# Side-chain swaps in a minibinder against a HIRAN domain

The site on this HIRAN domain-containing protein from Bacillota poses a problem of mixed chemistry. Nonpolar side chains from its strands and a helical stretch lie among charged ones, so a binder has to cover greasy surface while leaving nearby charges paired or in water. The binder here has 70 residues and faces the site with two helices joined by a loop.

Target sequence: MSDIVKKNNDYLKIKYSTKHGLTEYKPFQHDILLFETHVAGTTHIEGMDELEKHIHIGDRLEFYRQQNNPYDANAIEIRNDTNVKLGYVPKADNIVFSRLMDAGKLLYGKVISKEILDNWVKIRIEIYLHEI

Starting binder sequence: LSPEDKARVERESEELARIFATFLEKVKRLRARRGDISLAQQRRYAASLRRILPELVEYDAAALRRRLAQ

Predicted starting complex, target first:
Amino acid sequence: MSDIVKKNNDYLKIKYSTKHGLTEYKPFQHDILLFETHVAGTTHIEGMDELEKHIHIGDRLEFYRQQNNPYDANAIEIRNDTNVKLGYVPKADNIVFSRLMDAGKLLYGKVISKEILDNWVKIRIEIYLHEI
Amino acid sequence: LSPEDKARVERESEELARIFATFLEKVKRLRARRGDISLAQQRRYAASLRRILPELVEYDAAALRRRLAQ
């Protein structure tokens, strides 16, 4: 029951920011660098060999809460700008970020490096908080 | 709420506050390593987190109280 309210609050904040633009309409909006980590689980993404060709340094990545994930109640899925799954925020790192998102804060990722080791695509990212 | 429920809210809030304190130290070290983050940006980020993190602890406590009440 409470999960629906949290999702609605997060949706409303995203919708408001998108509708009015980040810098032109909200003079106190600031992006806050929170963390550096990597995308976990890229080895489990089907078609990653082709997908990685479209992952570039500086790319914005979107985060989606999976409160119903049976393996991790704090799970945060990472998708690219065409809504394709790339992996997850690592479980070791995700407690603070999942709580921020559940409280309606907008988080996103930014690609800072990509390294290909055999069949492993290692994507390092920064995590930002968009303050409205 | 029962005394046991109130104690649980306090314990879980204290644990979350400790997790956030550890997180803040990690963020501080990250920012100190970054040569491209100015003192003004560091101050702005710190001010935002000082405001946001206590709100998060209170949000979690309120959510737990609601679950325990029903």

Every effect below comes from comparing modelled complexes, so structures and outcomes alike are computed, not measured. Each step modifies the reference, meaning the best design so far, and is judged against it.

## Step 1: Arginine 34 to glutamate

Swapping arginine 34 to glutamate has a strongly negative predicted effect. From the binder's loop, Arg34 forms salt bridges with target Glu36 and Glu126. Glutamate would face both with a like charge, but the variant cannot be placed reliably on the target, so repulsion remains an inference. The starting design stays the reference.

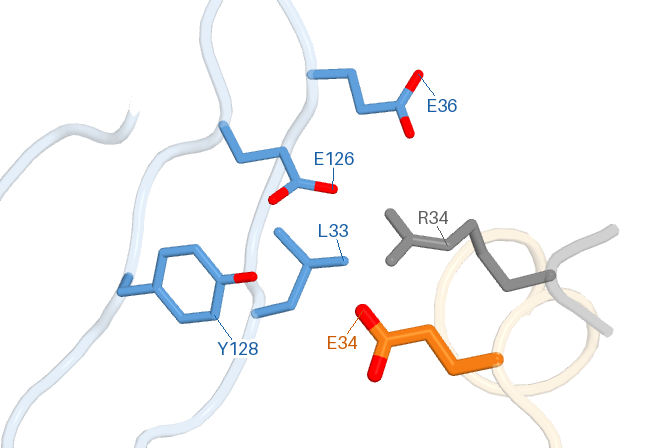
Arginine 34 to glutamate, with the old side chain in gray, the new one in orange, and target Leu33, Glu36, Glu126 and Tyr128 in blue. Here and below, any dashes link polar atoms that lie close in one sampled model; the text counts only contacts that most of the models share.

## Step 2: Arginine 33 to isoleucine

Changing arginine 33 to isoleucine is expected to hurt, and the swap is dropped. Neither side chain at this first-helix position holds a lasting contact with the target, so the contacts do not explain the loss. Positive charge near target Glu36 may be useful at a distance.

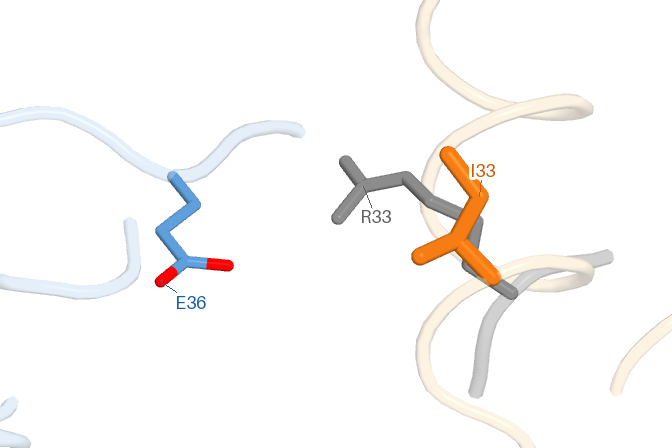
Arginine 33 to isoleucine, shown with target Glu36.

## Step 3: Tyrosine 45 to aspartate

With tyrosine 45 changed to aspartate, the modelled interaction gets stronger, and this variant becomes the reference. Both side chains rest against target Ile32 from the second helix, leaving the gain without a clear structural cause. The aromatic ring, at least, appears unnecessary.

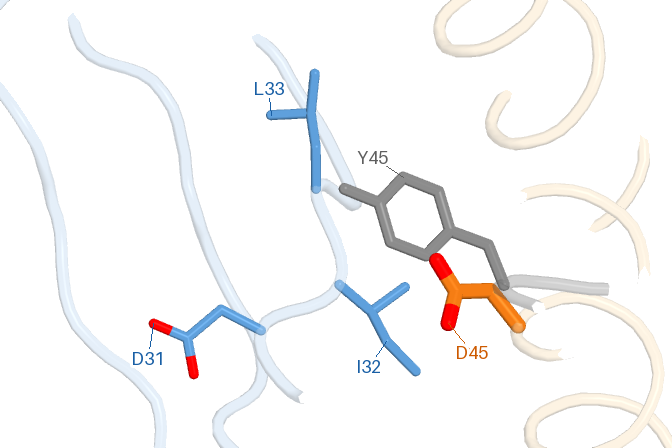
Tyrosine 45 to aspartate, with target Asp31, Ile32 and Leu33.

## Step 4: Phenylalanine 23 to isoleucine

Predicted binding is weaker after swapping phenylalanine 23 to isoleucine. In the first helix, Phe23 spans target Leu34 on a strand and Val96 and Phe97 on a helix. Isoleucine keeps only the helical pair, probably for lack of reach. New contacts elsewhere, including a salt bridge from binder Arg33 to target Glu36, do not compensate, so Phe23 stays.

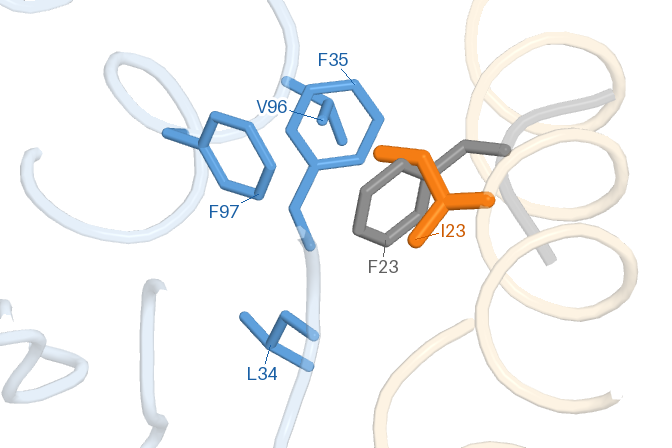
Phenylalanine 23 to isoleucine, with target Leu34, Phe35, Val96 and Phe97.

## Step 5: Leucine 49 to arginine

The swap of leucine 49 to arginine is predicted to be severely damaging and is not kept. Leu49, in the second helix, lies against target Leu34. Arginine retains that contact and adds a hydrogen bond to the backbone of target Leu33. The cost of pulling a charge out of water onto nonpolar surface plausibly outweighs the extra bond.

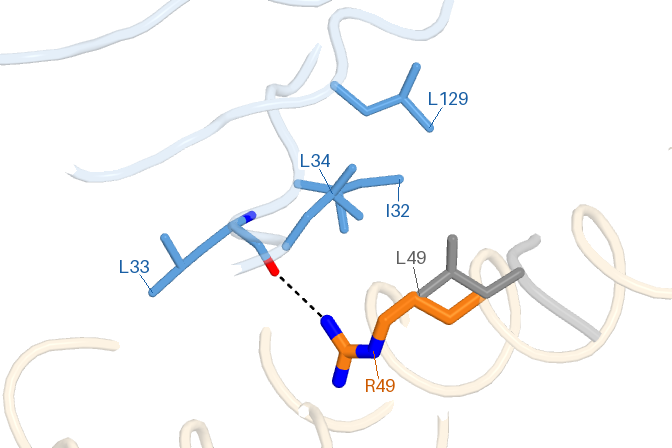
Leucine 49 to arginine, with target Ile32, Leu33, Leu34 and Leu129.

## Step 6: Phenylalanine 20 to valine, phenylalanine 23 to isoleucine, aspartate 60 to tryptophan

This step combines phenylalanine 20 to valine, phenylalanine 23 to isoleucine and aspartate 60 to tryptophan, and the modelled interaction gets much weaker. In the first helix, Phe20 covers target Val96 and Arg99, whereas valine only grazes Val96. Binder Ile23 loses target Leu34 and Phe97, keeps Val96 and picks up Phe35. In the second helix, Trp60 leans on target Arg99 in place of a salt bridge. Lost aromatic packing may contribute, but no single swap can be assigned the whole drop. None is carried forward.

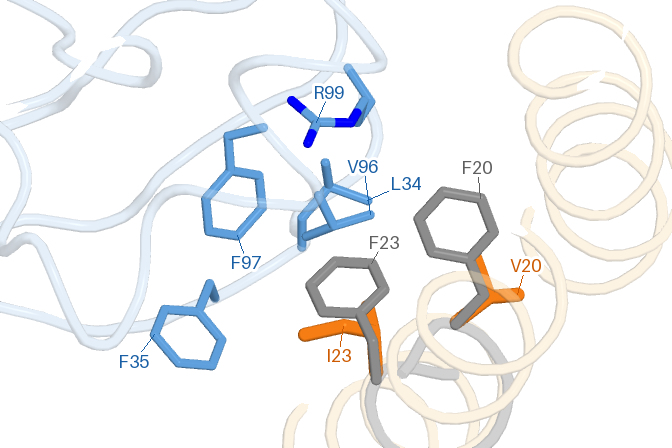
Phenylalanine 20 to valine and phenylalanine 23 to isoleucine, with target Leu34, Phe35, Val96, Phe97 and Arg99.

## Step 7: Leucine 49 to aspartate

For leucine 49 to aspartate, the predicted effect is negative. The short, charged side chain gives up the contact with target Leu34 and finds no stable replacement. Both charges fare worse than leucine here, which suggests that nonpolar character is what matters. The reference keeps Leu49.

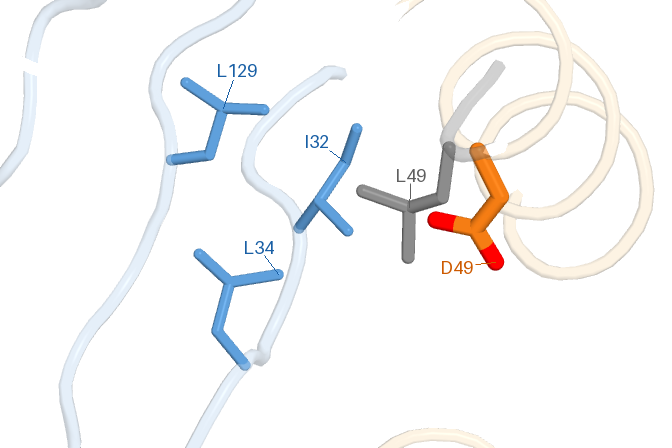
Leucine 49 to aspartate, with target Ile32, Leu34 and Leu129.

## Step 8: Isoleucine 19 to arginine

Swapping isoleucine 19 to arginine is expected to hurt badly. Ile19 sits in the first helix against target Ile95, while arginine merely brushes Ile95 and Val96. A flexible, charged side chain is probably a poor cover for these greasy residues. Binder Glu55 gains a salt bridge with target Lys105, but that is not enough, and the reference stands.

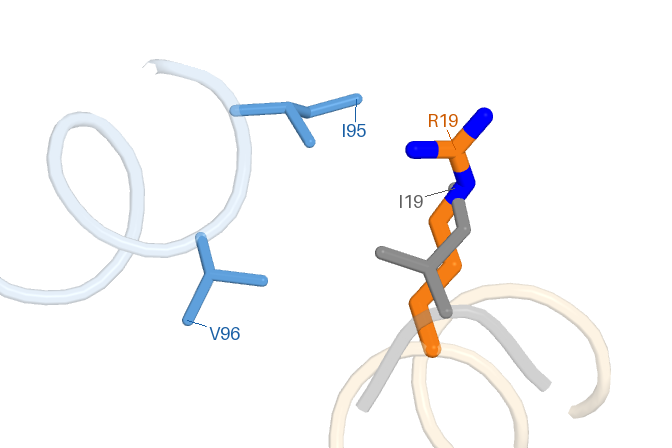
Isoleucine 19 to arginine, with target Ile95 and Val96.

## Step 9: Arginine 51 to lysine

Changing arginine 51 to lysine is predicted to be tolerated, with no real gain or loss. Arg51 reaches from the second helix to form a salt bridge with target Glu131, while lysine has no persistent partner. The bridge seems to add little, as is common for ion pairs that compete with water. Arg51 is retained.

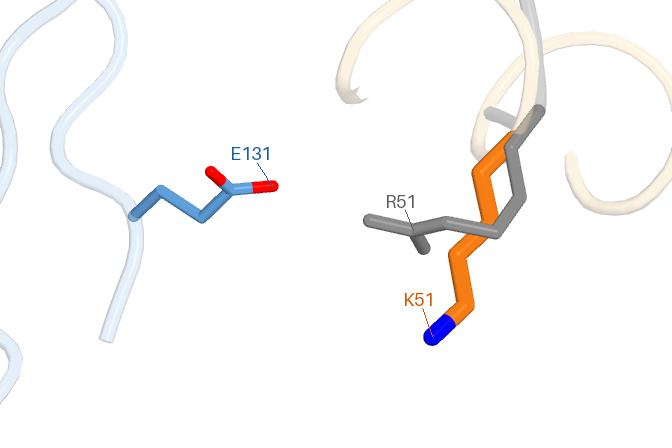
Arginine 51 to lysine, with target Glu131.

## Step 10: Aspartate 60 to serine

Predicted binding is about the same with aspartate 60 swapped to serine, so the reference is unchanged. The salt bridge to target Arg99 dwindles to a marginal contact. Meanwhile binder Glu55 pairs with target Lys105, and binder Tyr59 meets target Asp102. Either the original bridge is worth little or these contacts offset its loss.

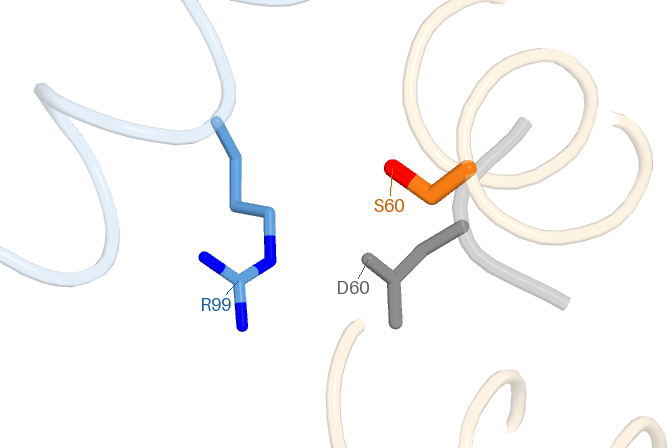
Aspartate 60 to serine, with target Arg99.

## Step 11: Phenylalanine 23 to valine

The modelled interaction gets far weaker on changing phenylalanine 23 to valine. Of the ring's target partners, Leu34, Val96 and Phe97, valine reaches only Val96. Taken with the isoleucine variant, this suggests that the penalty grows as the side chain shrinks and covers less of the patch. The swap is discarded.

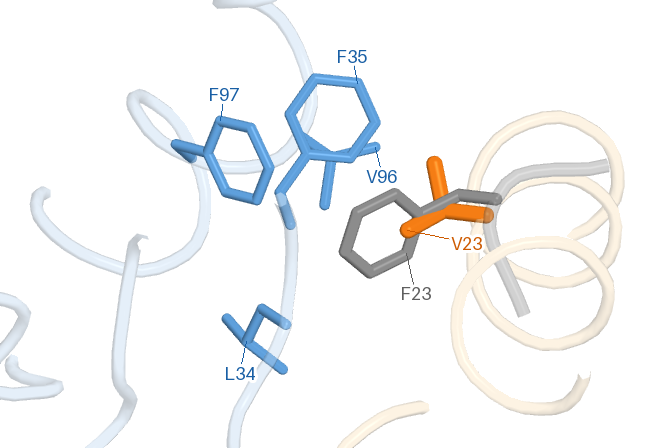
Phenylalanine 23 to valine, with target Leu34, Phe35, Val96 and Phe97.

## Step 12: Arginine 31 to histidine

Swapping arginine 31 to histidine has a strongly positive predicted effect. Late in the first helix, Arg31 only skims target Ile32 and Leu33 in the reference. Histidine settles against Leu33 and hydrogen bonds to its backbone, and binder Tyr59 gains contact with target Asp102. Arginine makes such a backbone bond in the starting design too, so the compact ring may simply hold it more consistently. His31 joins Asp45 in the reference.

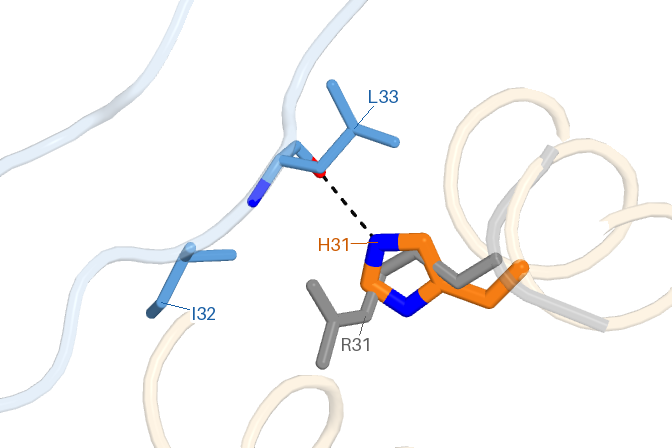
Arginine 31 to histidine, with target Ile32 and Leu33.

## Step 13: Leucine 56 to tyrosine

The swap of leucine 56 to tyrosine is predicted to be damaging. From the second helix, Leu56 touches target Arg99 and Leu100. Tyrosine keeps Leu100 but trades Arg99 for Ala103 and Lys105, and binder Phe20 also loses target Arg99. The larger ring may disturb the neighbouring packing, and it is not adopted.

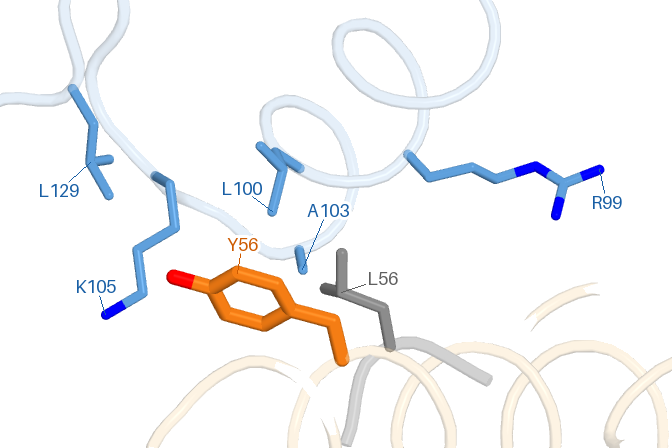
Leucine 56 to tyrosine, with target Arg99, Leu100, Ala103, Lys105 and Leu129.

## Step 14: Isoleucine 19 to leucine

Changing isoleucine 19 to leucine is expected neither to help nor to hurt. Leucine preserves the contact with target Ile95 and extends to Val96. Set beside the arginine result, this points to a need for nonpolar bulk with some freedom in branching. The reference keeps Ile19.

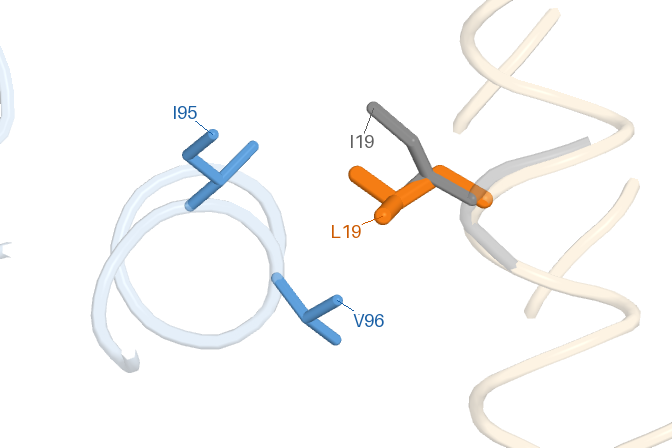
Isoleucine 19 to leucine, with target Ile95 and Val96.

## Step 15: Glutamate 14 to arginine, leucine 53 to phenylalanine, leucine 56 to threonine

Together, glutamate 14 to arginine, leucine 53 to phenylalanine and leucine 56 to threonine are predicted to be advantageous, and all three enter the reference. Position 14, in the first helix, has no regular target partner before or after. In the second helix, Phe53 reaches target Leu100 where leucine makes no lasting contact, and Thr56 keeps target Arg99 and Leu100 while adding Ala103.

The first helix also gains contacts: binder Leu16 with target Arg99, binder Phe20 with target Leu100, and binder Phe23 with target Phe35. A larger residue one turn from a smaller one may let both helices seat better, but the contributions of the swaps cannot be separated.

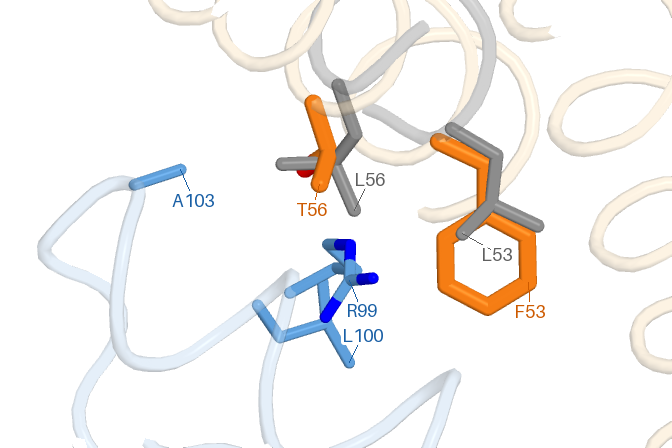
Leucine 53 to phenylalanine and leucine 56 to threonine, with target Arg99, Leu100 and Ala103.

## Step 16: Aspartate 60 to glutamine

For aspartate 60 to glutamine, the predicted effect is neutral, and Asp60 stays. Glutamine still lies against target Arg99 but exchanges the salt bridge for a hydrogen bond to that residue's backbone. As with serine, the negative charge looks dispensable.

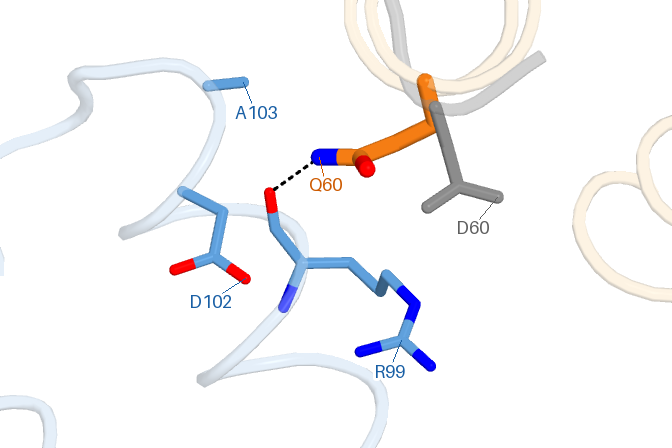
Aspartate 60 to glutamine, with target Arg99, Asp102 and Ala103.

## Step 17: Tyrosine 59 to arginine

Swapping tyrosine 59 to arginine leaves the modelled interaction essentially level. Tyr59, in the second helix, contacts target Asp102 and Ala103 and hydrogen bonds to the Asp102 backbone. Arginine keeps only Ala103, which suggests that the Asp102 contacts carry little weight. The reference is unchanged.

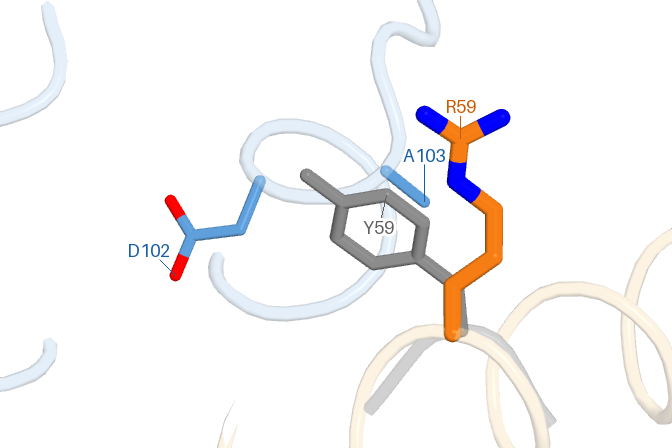
Tyrosine 59 to arginine, with target Asp102 and Ala103.

## Step 18: Isoleucine 52 to tyrosine

With isoleucine 52 changed to tyrosine, predicted binding hardly moves. Ile52 meets target Leu129 from the second helix, and tyrosine adds Lys105 and Glu131, hydrogen bonding to the latter. However, target Glu131 loses its salt bridge with binder Arg51 and ends up near the like charge of binder Asp45. Gains and losses may cancel, and Ile52 remains.

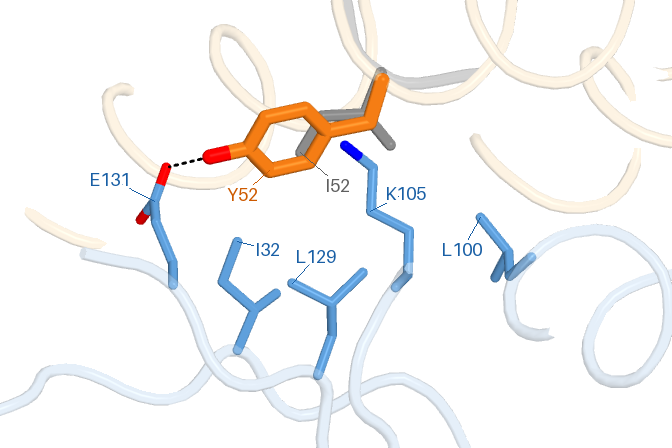
Isoleucine 52 to tyrosine, with target Ile32, Leu100, Lys105, Leu129 and Glu131.

## Step 19: Aspartate 60 to tyrosine

The swap of aspartate 60 to tyrosine is predicted to be tolerated without benefit, and it is not kept. Tyrosine rests on target Arg99 and bonds to its backbone instead of forming the salt bridge. Binder Phe20 and Thr56 both lose target Arg99, and Thr56 also loses target Ala103. This part of the interface appears to accept several arrangements.

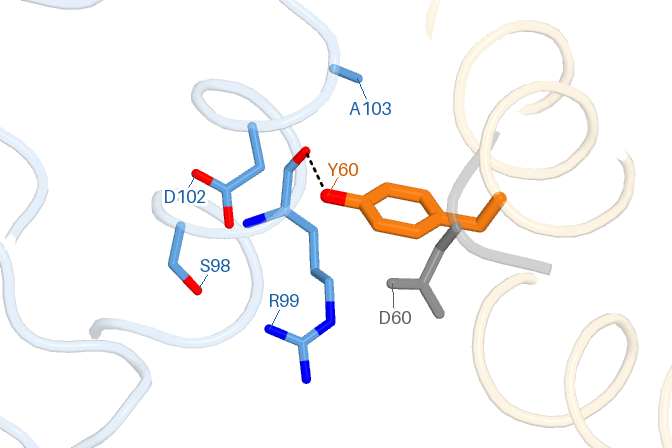
Aspartate 60 to tyrosine, with target Ser98, Arg99, Asp102 and Ala103.

## The resulting design

The best design overall is the reference from step 15, whose predicted binding is much stronger than that of the start, with a confidently modelled interface. It carries tyrosine 45 to aspartate, arginine 31 to histidine, glutamate 14 to arginine, leucine 53 to phenylalanine and leucine 56 to threonine.

Final binder sequence: LSPEDKARVERESRELARIFATFLEKVKRLHARRGDISLAQQRRDAASLRRIFPETVEYDAAALRRRLAQ

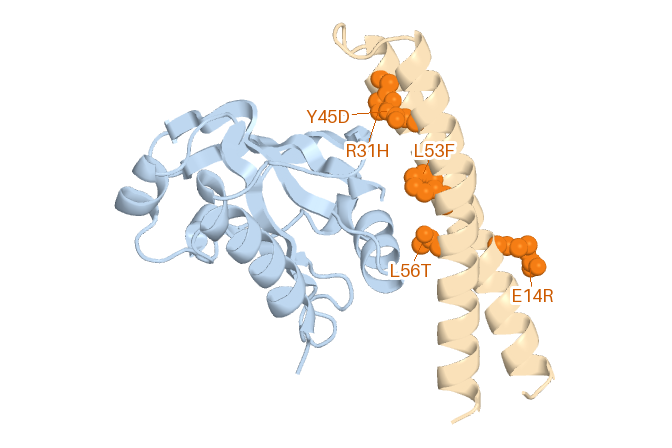
The whole final complex, with the target in pale blue, the binder in pale orange and the side chains that differ from the start as orange spheres.

## What this target wants from a binder

The predictions favor a nonpolar core over the target's Leu34, Ile95, Val96 and Phe97. On the binder, that means a large ring such as phenylalanine at position 23, isoleucine or leucine at 19, and leucine at 49. Binder Phe20 adjoins this core, although it is never changed alone. Phe53 and Thr56 in the binder extend the packing around target Leu100 and are favored as a set with Arg14.

Along the target's strands, the predictions favor histidine at binder position 31, bonded to the backbone of target Leu33, and arginine at 34, paired with target Glu36 and Glu126. They also prefer aspartate to tyrosine at 45 and arginine to isoleucine at 33, for reasons the contacts leave open. Binder positions 51, 52, 59 and 60 tolerate the single swaps tried, even where a salt bridge or hydrogen bond is lost.

The changes to avoid, by these predictions, are a charge at binder position 19 or 49, a smaller side chain at 23, an acid at 34 and tyrosine at 56. Extra contacts alone are no guarantee of stronger predicted binding, especially when they bring a charge onto the target's nonpolar surface.